# Nanobody variants against deoxyribose-phosphate aldolase

Target, deoxyribose-phosphate aldolase from the Terrabacteria group: MIDLKTMSVERFAKVFDMAILAPETQEEAIREGCRQAREYNIAAFYTTPCWTSVVAEALEGSDVKVGAAISFPYGTLTSEMKMAEIDDALKNGATAIDMVINIGALKDGNIDLVKKEIQGQVEKCHNRNALCKTILEIGTLTDKEIAVATRTACECGVDYVKTGTGANILPNEHQLQIMRDYMSDGAKMKFSGIPRQFQLAACLRMIELGVELIGTRSAIQLIDQYKKYLAEKNKE

Starting nanobody, numbered sequentially along the chain: EVQLVESGGGLVQPGRSLTLSCAASGFPISTEITGWYRQAPGKQRELVAAILRGRILYADSVKGRFTISRDNAKNSIYLQMNSLRPEDTALYYCAALSFPVFKTYWGQGTQVTVSS

Modelled complex:
Amino acid sequence: MIDLKTMSVERFAKVFDMAILAPETQEEAIREGCRQAREYNIAAFYTTPCWTSVVAEALEGSDVKVGAAISFPYGTLTSEMKMAEIDDALKNGATAIDMVINIGALKDGNIDLVKKEIQGQVEKCHNRNALCKTILEIGTLTDKEIAVATRTACECGVDYVKTGTGANILPNEHQLQIMRDYMSDGAKMKFSGIPRQFQLAACLRMIELGVELIGTRSAIQLIDQYKKYLAEKNKE
Amino acid sequence: EVQLVESGGGLVQPGRSLTLSCAASGFPISTEITGWYRQAPGKQRELVAAILRGRILYADSVKGRFTISRDNAKNSIYLQMNSLRPEDTALYYCAALSFPVFKTYWGQGTQVTVSS
């Protein structure tokens, strides 16, 4: 739990998994993003697997995690191909893995398939001392489906349960609260899908609700805004 | 139905003041994140001021000149604009971020023109 009353700019920076995931992304953008990630000392820099080795090189020697998005954003690769994509990302230097579950299988009640995929993710990540973050895409789920998926992920031993991809139906606060209610003590929450407006306020609200990581492309801007926000607070 | 209606725009000379109002309906403004955006010709829409968990954030370009306030009884927010400059010329939008749905609602905008 992050204490909003005492959160420094440096601590706020560690809330952010910055991402560049657009399909037209060029290497120059990846390298500049990594430079900014290192300068601001954020939690992780996320990209698609074809850039993982470039990110690992650019972040060498820093505390910033090398994040890879797996079966992103749909979760519709076969189980075999999800496992291969994880293996490839880890081989190329990933230190954090975000995998989207098979949403359709969850809705069909095929929990065994969902569980086996998450178990495979956890095993591969932890064998390499990498963080395991599982994306539930809760914006597409009913309350009961959120509860089942959250429990399943936590029972498998994930490090983080992540609300969504940002690419589909965005989660609401009620859905986040259901996820929070079904979290275990051994796992932490990651939120993605911050609206385009009022982003600082939305980040602070998510942290208040127990979110410990926020996935966004706007991490640098938000950290700069938080510096200004604290400066105004100290004048009052 | 959620609605935001701005008023108070107009043509003013540099150095003068205007007050913008935004009346909200369909939700209590006290429970949401609210604020003002503006869009100058040829530019992207930018934040001017927001009420943020009981605190206020201003854009650097307006700090010290503009004041945002909220009247929960009238379900309205206001923007007091002092020492207006030609660079403040824009279409001003009232905006609210609605929890729990994480949706931003916009007014239609009110034009502010600062010129001799």
């Amino acid at each position: 739990m992050i204490d909003l009353k005492t959160m420094s700019v440096e601590r706020f920076a560690k809330v952010f998994d910055m991402a560049i995931l657009a399909p037209e992304t060029q290497e120059e953008a990846i390298r500049e993003g990594c430079r900014q990630a290192r300068e601001y000392n954020i939690a992780a820099f996320y990209t698609t697997p074809c850039w993982t080795s470039v990110v690992a090189e650019a972040l060498e020697g820093s505390d910033v995690k090398v994040g890879a998005a797996i079966s992103f954003p749909y979760g519709t690769l076969t189980s075999e191909m999800k496992m291969a994509e994880i293996d490839d990302a880890l081989k190329n230097g990933a230190t954090a893995i975000d995998m989207v579950i098979n949403i359709g299988a969850l809705k069909d009640g095929n929990i065994d398939l969902v569980k086996k995929e998450i178990q495979g993710q956890v095993e591969k990540c932890h064998n390499r001392n990498a963080l395991c973050k599982t994306i539930l895409e809760i914006g597409t789920l009913t309350d009961k489906e959120i509860a089942v998926a959250t429990r399943t992920a936590c029972e498998c031993g994930v490090d983080y349960v992540k609300t969504g991809t940002g690419a589909n139906i965005l989660p609401n606060e009620h859905q986040l609260q259901i996820m929070r209610d079904y979290m275990s003590d051994g796992a932490k929450m990651k939120f993605s899908g911050i609206p385009r407006q009022f982003q600082l306020a939305a980040c602070l609200r998510m942290i208040e609700l127990g979110v410990e990581l926020i996935g966004t492309r706007s991490a640098i801007q938000l950290i700069d805004q938080y510096k200004k926000y604290l400066a105004e607070k100290n004048k009052e | 139905e959620v609605q935001l209606v701005e008023s108070g725009g107009g043509l003013v000379q540099p150095g003068r003041s205007l007050t913008l109002s935004c009346a909200a309906s369909g939700f209590p403004i006290s429970t949401e994140i609210t604020g003002w955006y503006r869009q100058a010709p040829g530019k992207q829409r930018e934040l001017v001021a927001a009420i943020l968990r009981g605190r206020i954030l201003y854009a650097d370009s307006v700090k010290g000149r503009f004041t945002i306030s909220r009247d929960n009884a009238k379900n309205s927010i206001y923007l007091q604009m002092n020492s207006l400059r030609p660079e403040d010329t824009a279409l001003y939008y009232c905006a609210a971020l609605s929890f729990p749905v994480f949706k931003t609602y916009w007014g239609q905008g009110t034009q502010v023109t600062v010129s001799s």

Nothing here is measured in a lab: the structures and the effect of each mutation are computed predictions.

## 1. F102->M

Next to the parent (the best design so far, here the starting nanobody), the F102->M candidate is predicted to bind worse. In CDR3, F102 rests against target F191, P195 and M206. Methionine keeps target P195 and reaches N172 but leaves the other two, so lost hydrophobic contact is a plausible cost. The parent stays.

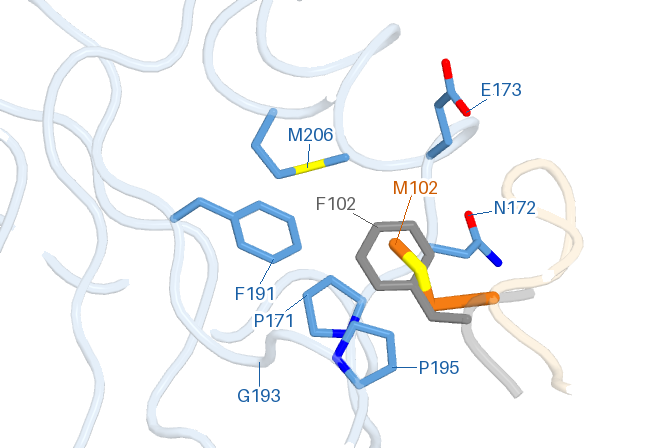
F102->M near target F191, P195 and M206, with the old side chain gray, the new one orange and target residues blue. Here and below, any dashes link polar atoms that lie close in one sampled model; some don't hold up in repeat predictions, and the text doesn't count them.

## 2. F99->L

Carrying F99->L, the binder roughly matches the parent in predicted binding. The CDR3 ring lies against A202 and R205 on a target helix, while leucine touches only R205. Leucine may supply enough nonpolar surface to stand in here, but it is not kept.

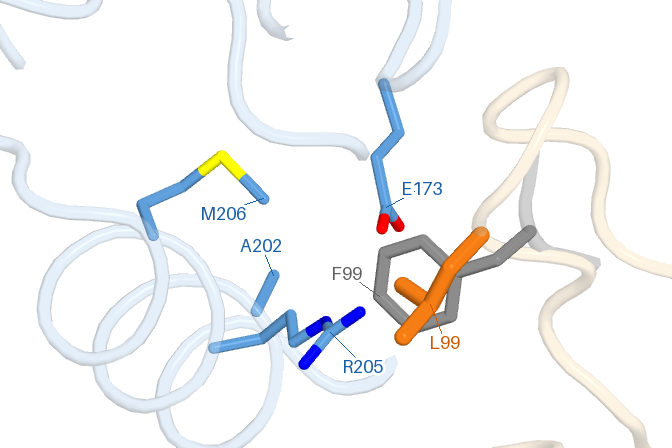
F99->L beside target A202, R205 and M206.

## 3. I29->V, I56->K, P100->R

The predicted effect of I29->V, I56->K and P100->R on binding is favorable. In CDR3, P100 only grazes target N172 and E173, whereas R100 makes a backbone hydrogen bond to N172. CDR1 position 29 has no stable target contact with either residue, and K56 in CDR2 gains only a glancing one with target Y229.

Elsewhere, binder I33 picks up target A202, binder R55 forms a salt bridge with target E208, and binder F102 reaches target L170. Removing proline may let CDR3 settle differently, though no mutation can be credited alone. All three are carried forward.

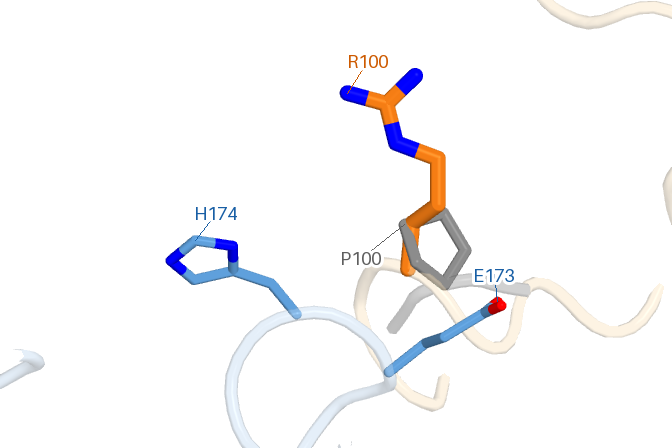
P100->R beside target E173 and H174.

## 4. R53->V, A95->I, F99->R

If R53->V, A95->I and F99->R are applied, binding is expected to drop sharply. The candidate cannot be placed reliably on the target, so only the parent's contacts offer clues.

Valine cannot make the salt bridge between CDR2 R53 and target E208, and isoleucine adds bulk where CDR3 A95 meets target F198. Arginine at 99 puts a positive charge where a ring lies against target A202, M206 and the positive R205. Any of these could hurt, and none is kept.

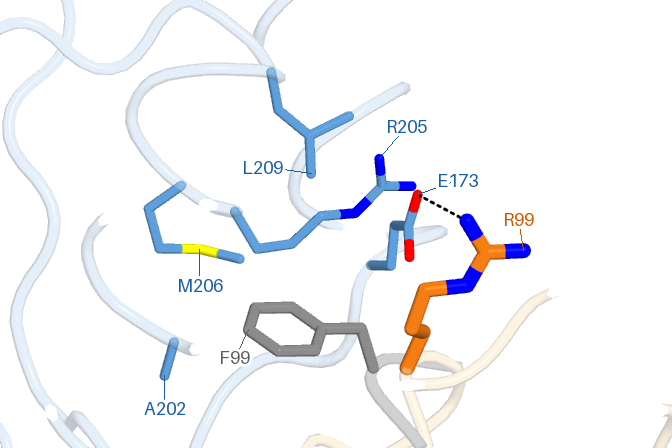
F99->R with target E173, A202, R205, M206 and L209.

## 5. R53->Y

With R53->Y in place, the binder falls far below the parent in predicted binding. Tyrosine lies against target L204, R205 and E208 and hydrogen-bonds to the R205 backbone. However, the salt bridge to target E208 is gone, and binder F102 loses target L170. The charge pair appears to be worth more than the new packing, even though arginine sits near the like charge of target R205. The parent keeps R53.

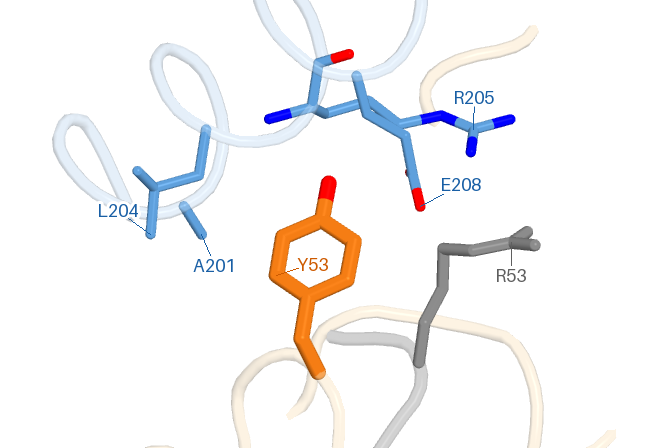
R53->Y beside target L204, R205 and E208.

## 6. F102->M

Next to the current parent, the F102->M candidate is predicted to bind far better. Here F102 touches target L170, P171, N172, F191 and P195, while methionine keeps just L170 and N172.

The shorter contact list does not explain the gain. The same mutation is unfavorable in candidate 1, and the two backgrounds differ only by I29->V, I56->K and P100->R. One possibility is that a flexible side chain suits the altered CDR3 better than a rigid ring. This candidate becomes the parent.

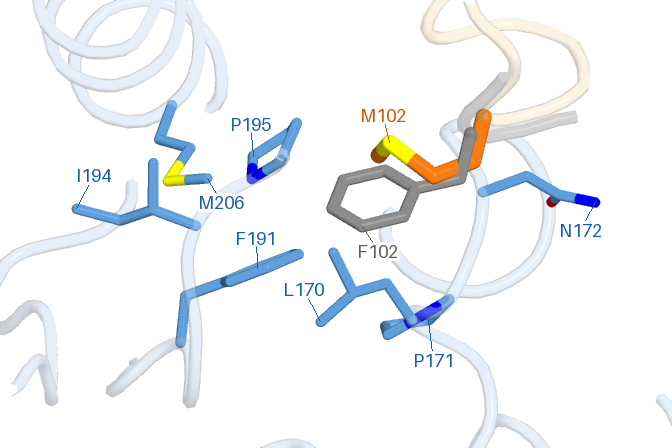
F102->M among target L170, P171, N172, F191 and P195.

## 7. M102->S

Carrying M102->S, the binder greatly underperforms the parent in modelled binding. Serine hydrogen-bonds to the backbone of target P171 but gives up methionine's packing against L170 and N172. Binder F99 also loses target L209. A small polar group seems a poor substitute for nonpolar bulk against this target loop, and M102 stays.

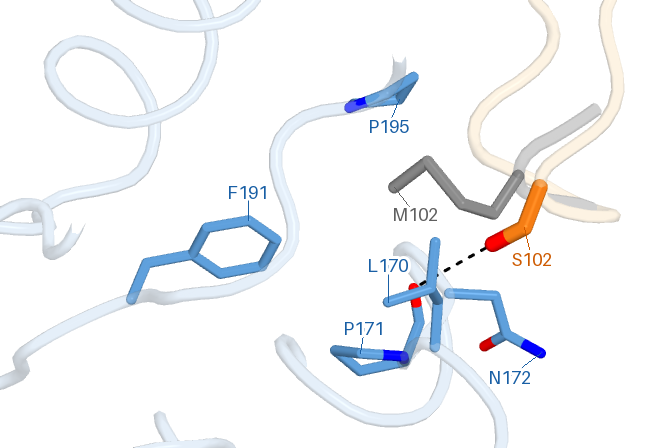
M102->S beside target L170, P171 and N172.

## 8. G54->E, R55->Y

The computed effect of G54->E and R55->Y on binding is favorable. In CDR2, E54 brushes target K5, where glycine has no stable contact. Y55 keeps arginine's contact with target L4 but gives up its salt bridge to E208.

Binder R53 also no longer sits close to the like charge of target R205. A less positive CDR2 may suit a surface bearing K5 and R205, although the two mutations are not tested separately. Both pass into the new parent.

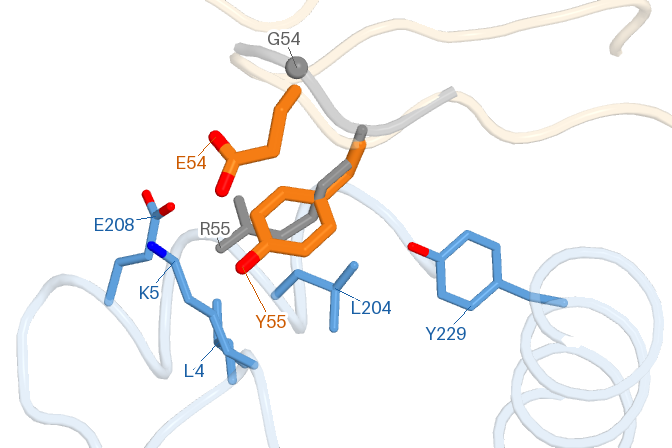
G54->E and R55->Y near target L4, K5 and E208.

## 9. T34->S, A95->S

If T34->S and A95->S are applied, predicted binding stays about flat. CDR1 position 34 only skims target F198 with either residue, and S95 rests against that ring as alanine does. Binder Y55 gains target L204, while binder R53 is again near target R205. Small side chains seem to be tolerated at both positions, but the parent is unchanged.

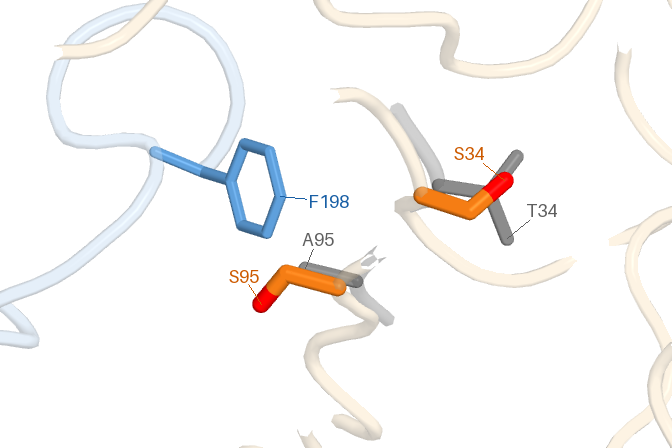
T34->S and A95->S around target F198.

## 10. A96->L, F99->I

With A96->L and F99->I in place, the binder underperforms the parent in predicted binding. CDR3 position 96 remains marginal to target F198. I99 keeps the main-chain hydrogen bond with target E173 and the contact with R205, but loses A202, M206 and L209. Binder R53 also comes near target R205.

The shorter, branched side chain probably covers too little of the helix, though A96->L may share the blame. Neither is kept.

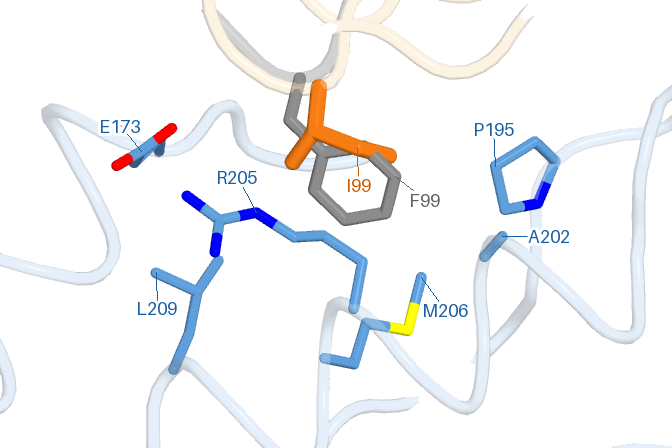
F99->I beside target E173, A202, R205, M206 and L209.

## 11. I33->F, G35->I

Next to the parent, the candidate with I33->F and G35->I is predicted to bind far worse. No dependable complex emerges. In the parent's CDR1, I33 fits against target F198, A201 and A202, and G35 lies at the edge of target F198. Enlarging both may leave too little room for that ring. The parent stays.

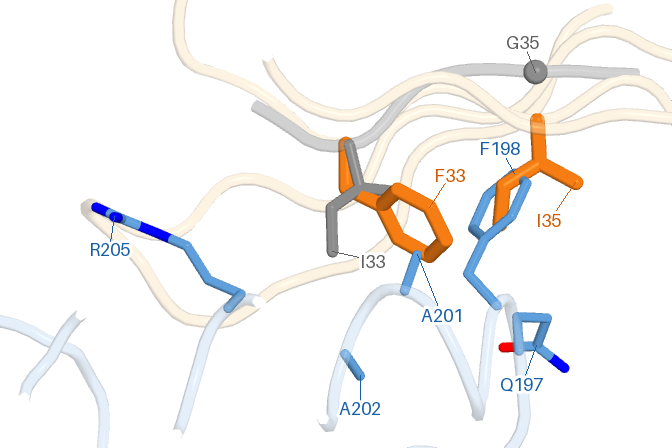
I33->F and G35->I laid onto the parent's pose, near target F198, A201 and A202.

## 12. G35->L, Y55->V, L97->T

Carrying G35->L, Y55->V and L97->T, the binder falls far short of the parent in computed binding. Its position on the target is uncertain, so new contacts cannot be read.

Leucine at 35 could crowd target F198, and valine shortens the side chain that meets target L4. Threonine puts a smaller, polar residue where CDR3 L97 covers target P195 and F198. These effects cannot be separated, and all three mutations are dropped.

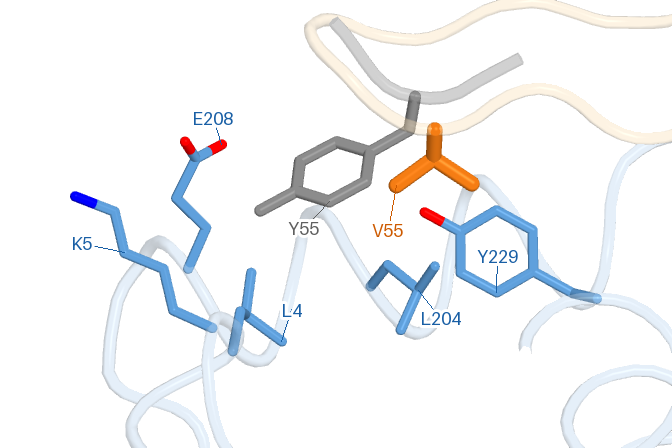
Y55->V with target L4, L204 and Y229.

## 13. G35->A, L57->Y, F99->V

The predicted effect of G35->A, L57->Y and F99->V on binding is strongly detrimental. Again the binder has no reliable placement. In the parent, CDR2 L57 nestles against target L200, A201 and Y229, where tyrosine may be too large. Valine at 99 probably spans less of the helix than phenylalanine, and even alanine at 35 might press on target F198. The cause is unresolved, and the parent stays.

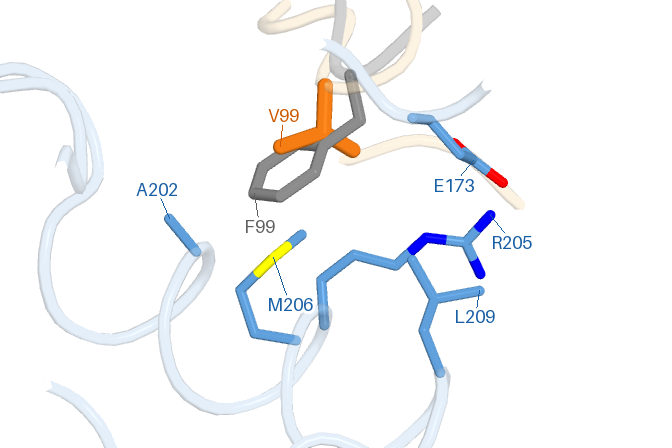
F99->V with target A202, R205, M206 and L209.

## 14. Y55->F

If Y55->F is applied, binding is expected to stay about level. Phenylalanine keeps target L4 and adds L204 and Y229, while binder R53 comes near target R205. The tyrosine hydroxyl appears dispensable, and the extra contacts bring no clear benefit. Y55 is retained.

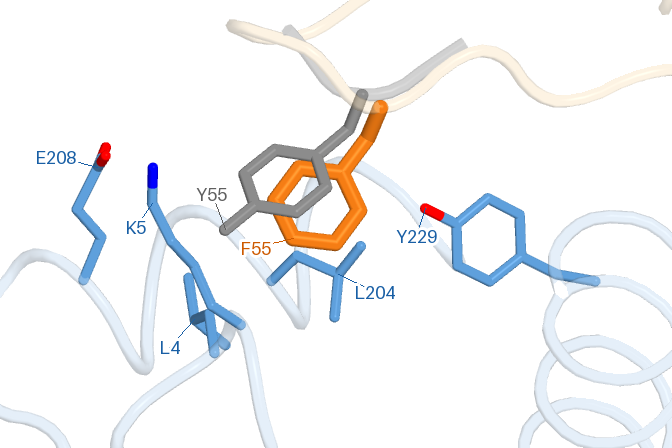
Y55->F beside target L4, L204 and Y229.

## 15. I33->F

With I33->F in place, the binder greatly underperforms the parent in predicted binding. The ring keeps target F198 and A201 and trades A202 for R205.

Other contacts shift too: binder L52 loses target L204 and R205, and binder Y55 moves from target L4 to Y229. Binder R53 nears target R205, and binder F99 gains packing against target E173. The larger residue seems to disturb how CDR2 sits on the helix, and it is not kept.

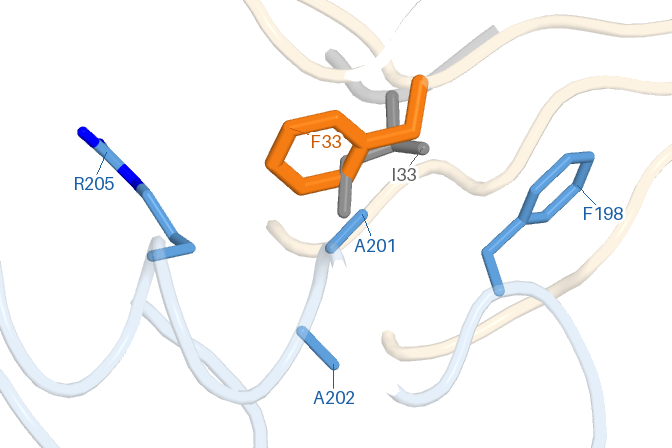
I33->F beside target F198, A201, A202 and R205.

## The best design

Candidate 8 is the best overall, with a confidently modelled interface and far better predicted binding than the start. It carries I29->V, G54->E, R55->Y, I56->K, P100->R and F102->M.

Sequence: EVQLVESGGGLVQPGRSLTLSCAASGFPVSTEITGWYRQAPGKQRELVAAILREYKLYADSVKGRFTISRDNAKNSIYLQMNSLRPEDTALYYCAALSFRVMKTYWGQGTQVTVSS

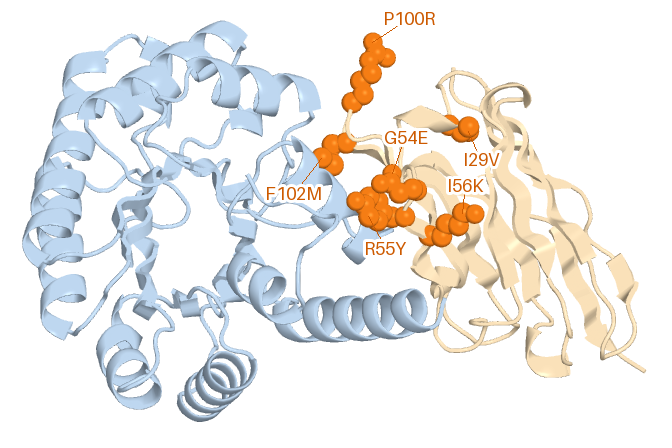
The whole final complex, with the target pale blue, the binder pale orange and side chains that differ from the start as orange spheres.

## What this target wants from a binder

The predictions favor a close hydrophobic fit around target F198, supplied by binder I33, Y37, L47, A50, A95 and L97. Beside it, binder T104 and W106 hold target Q197. Isoleucine suits position 33, and alanine or serine suits 95.

Along the target helix, they favor binder R53 paired with target E208, with nonpolar packing from binder L52, L57 and F99. Leucine is tolerated at 99 in the starting background. Either tyrosine or phenylalanine serves at 55, alongside E54. Position 102 prefers methionine, but only with the mutations of candidate 3 present.

The predictions argue against phenylalanine at 33, serine at 102 and trading the R53 salt bridge for tyrosine packing. Enlarging G35 and placing a beta-branched or charged residue at 99 also look best avoided, though these changes are seen only in combination with others.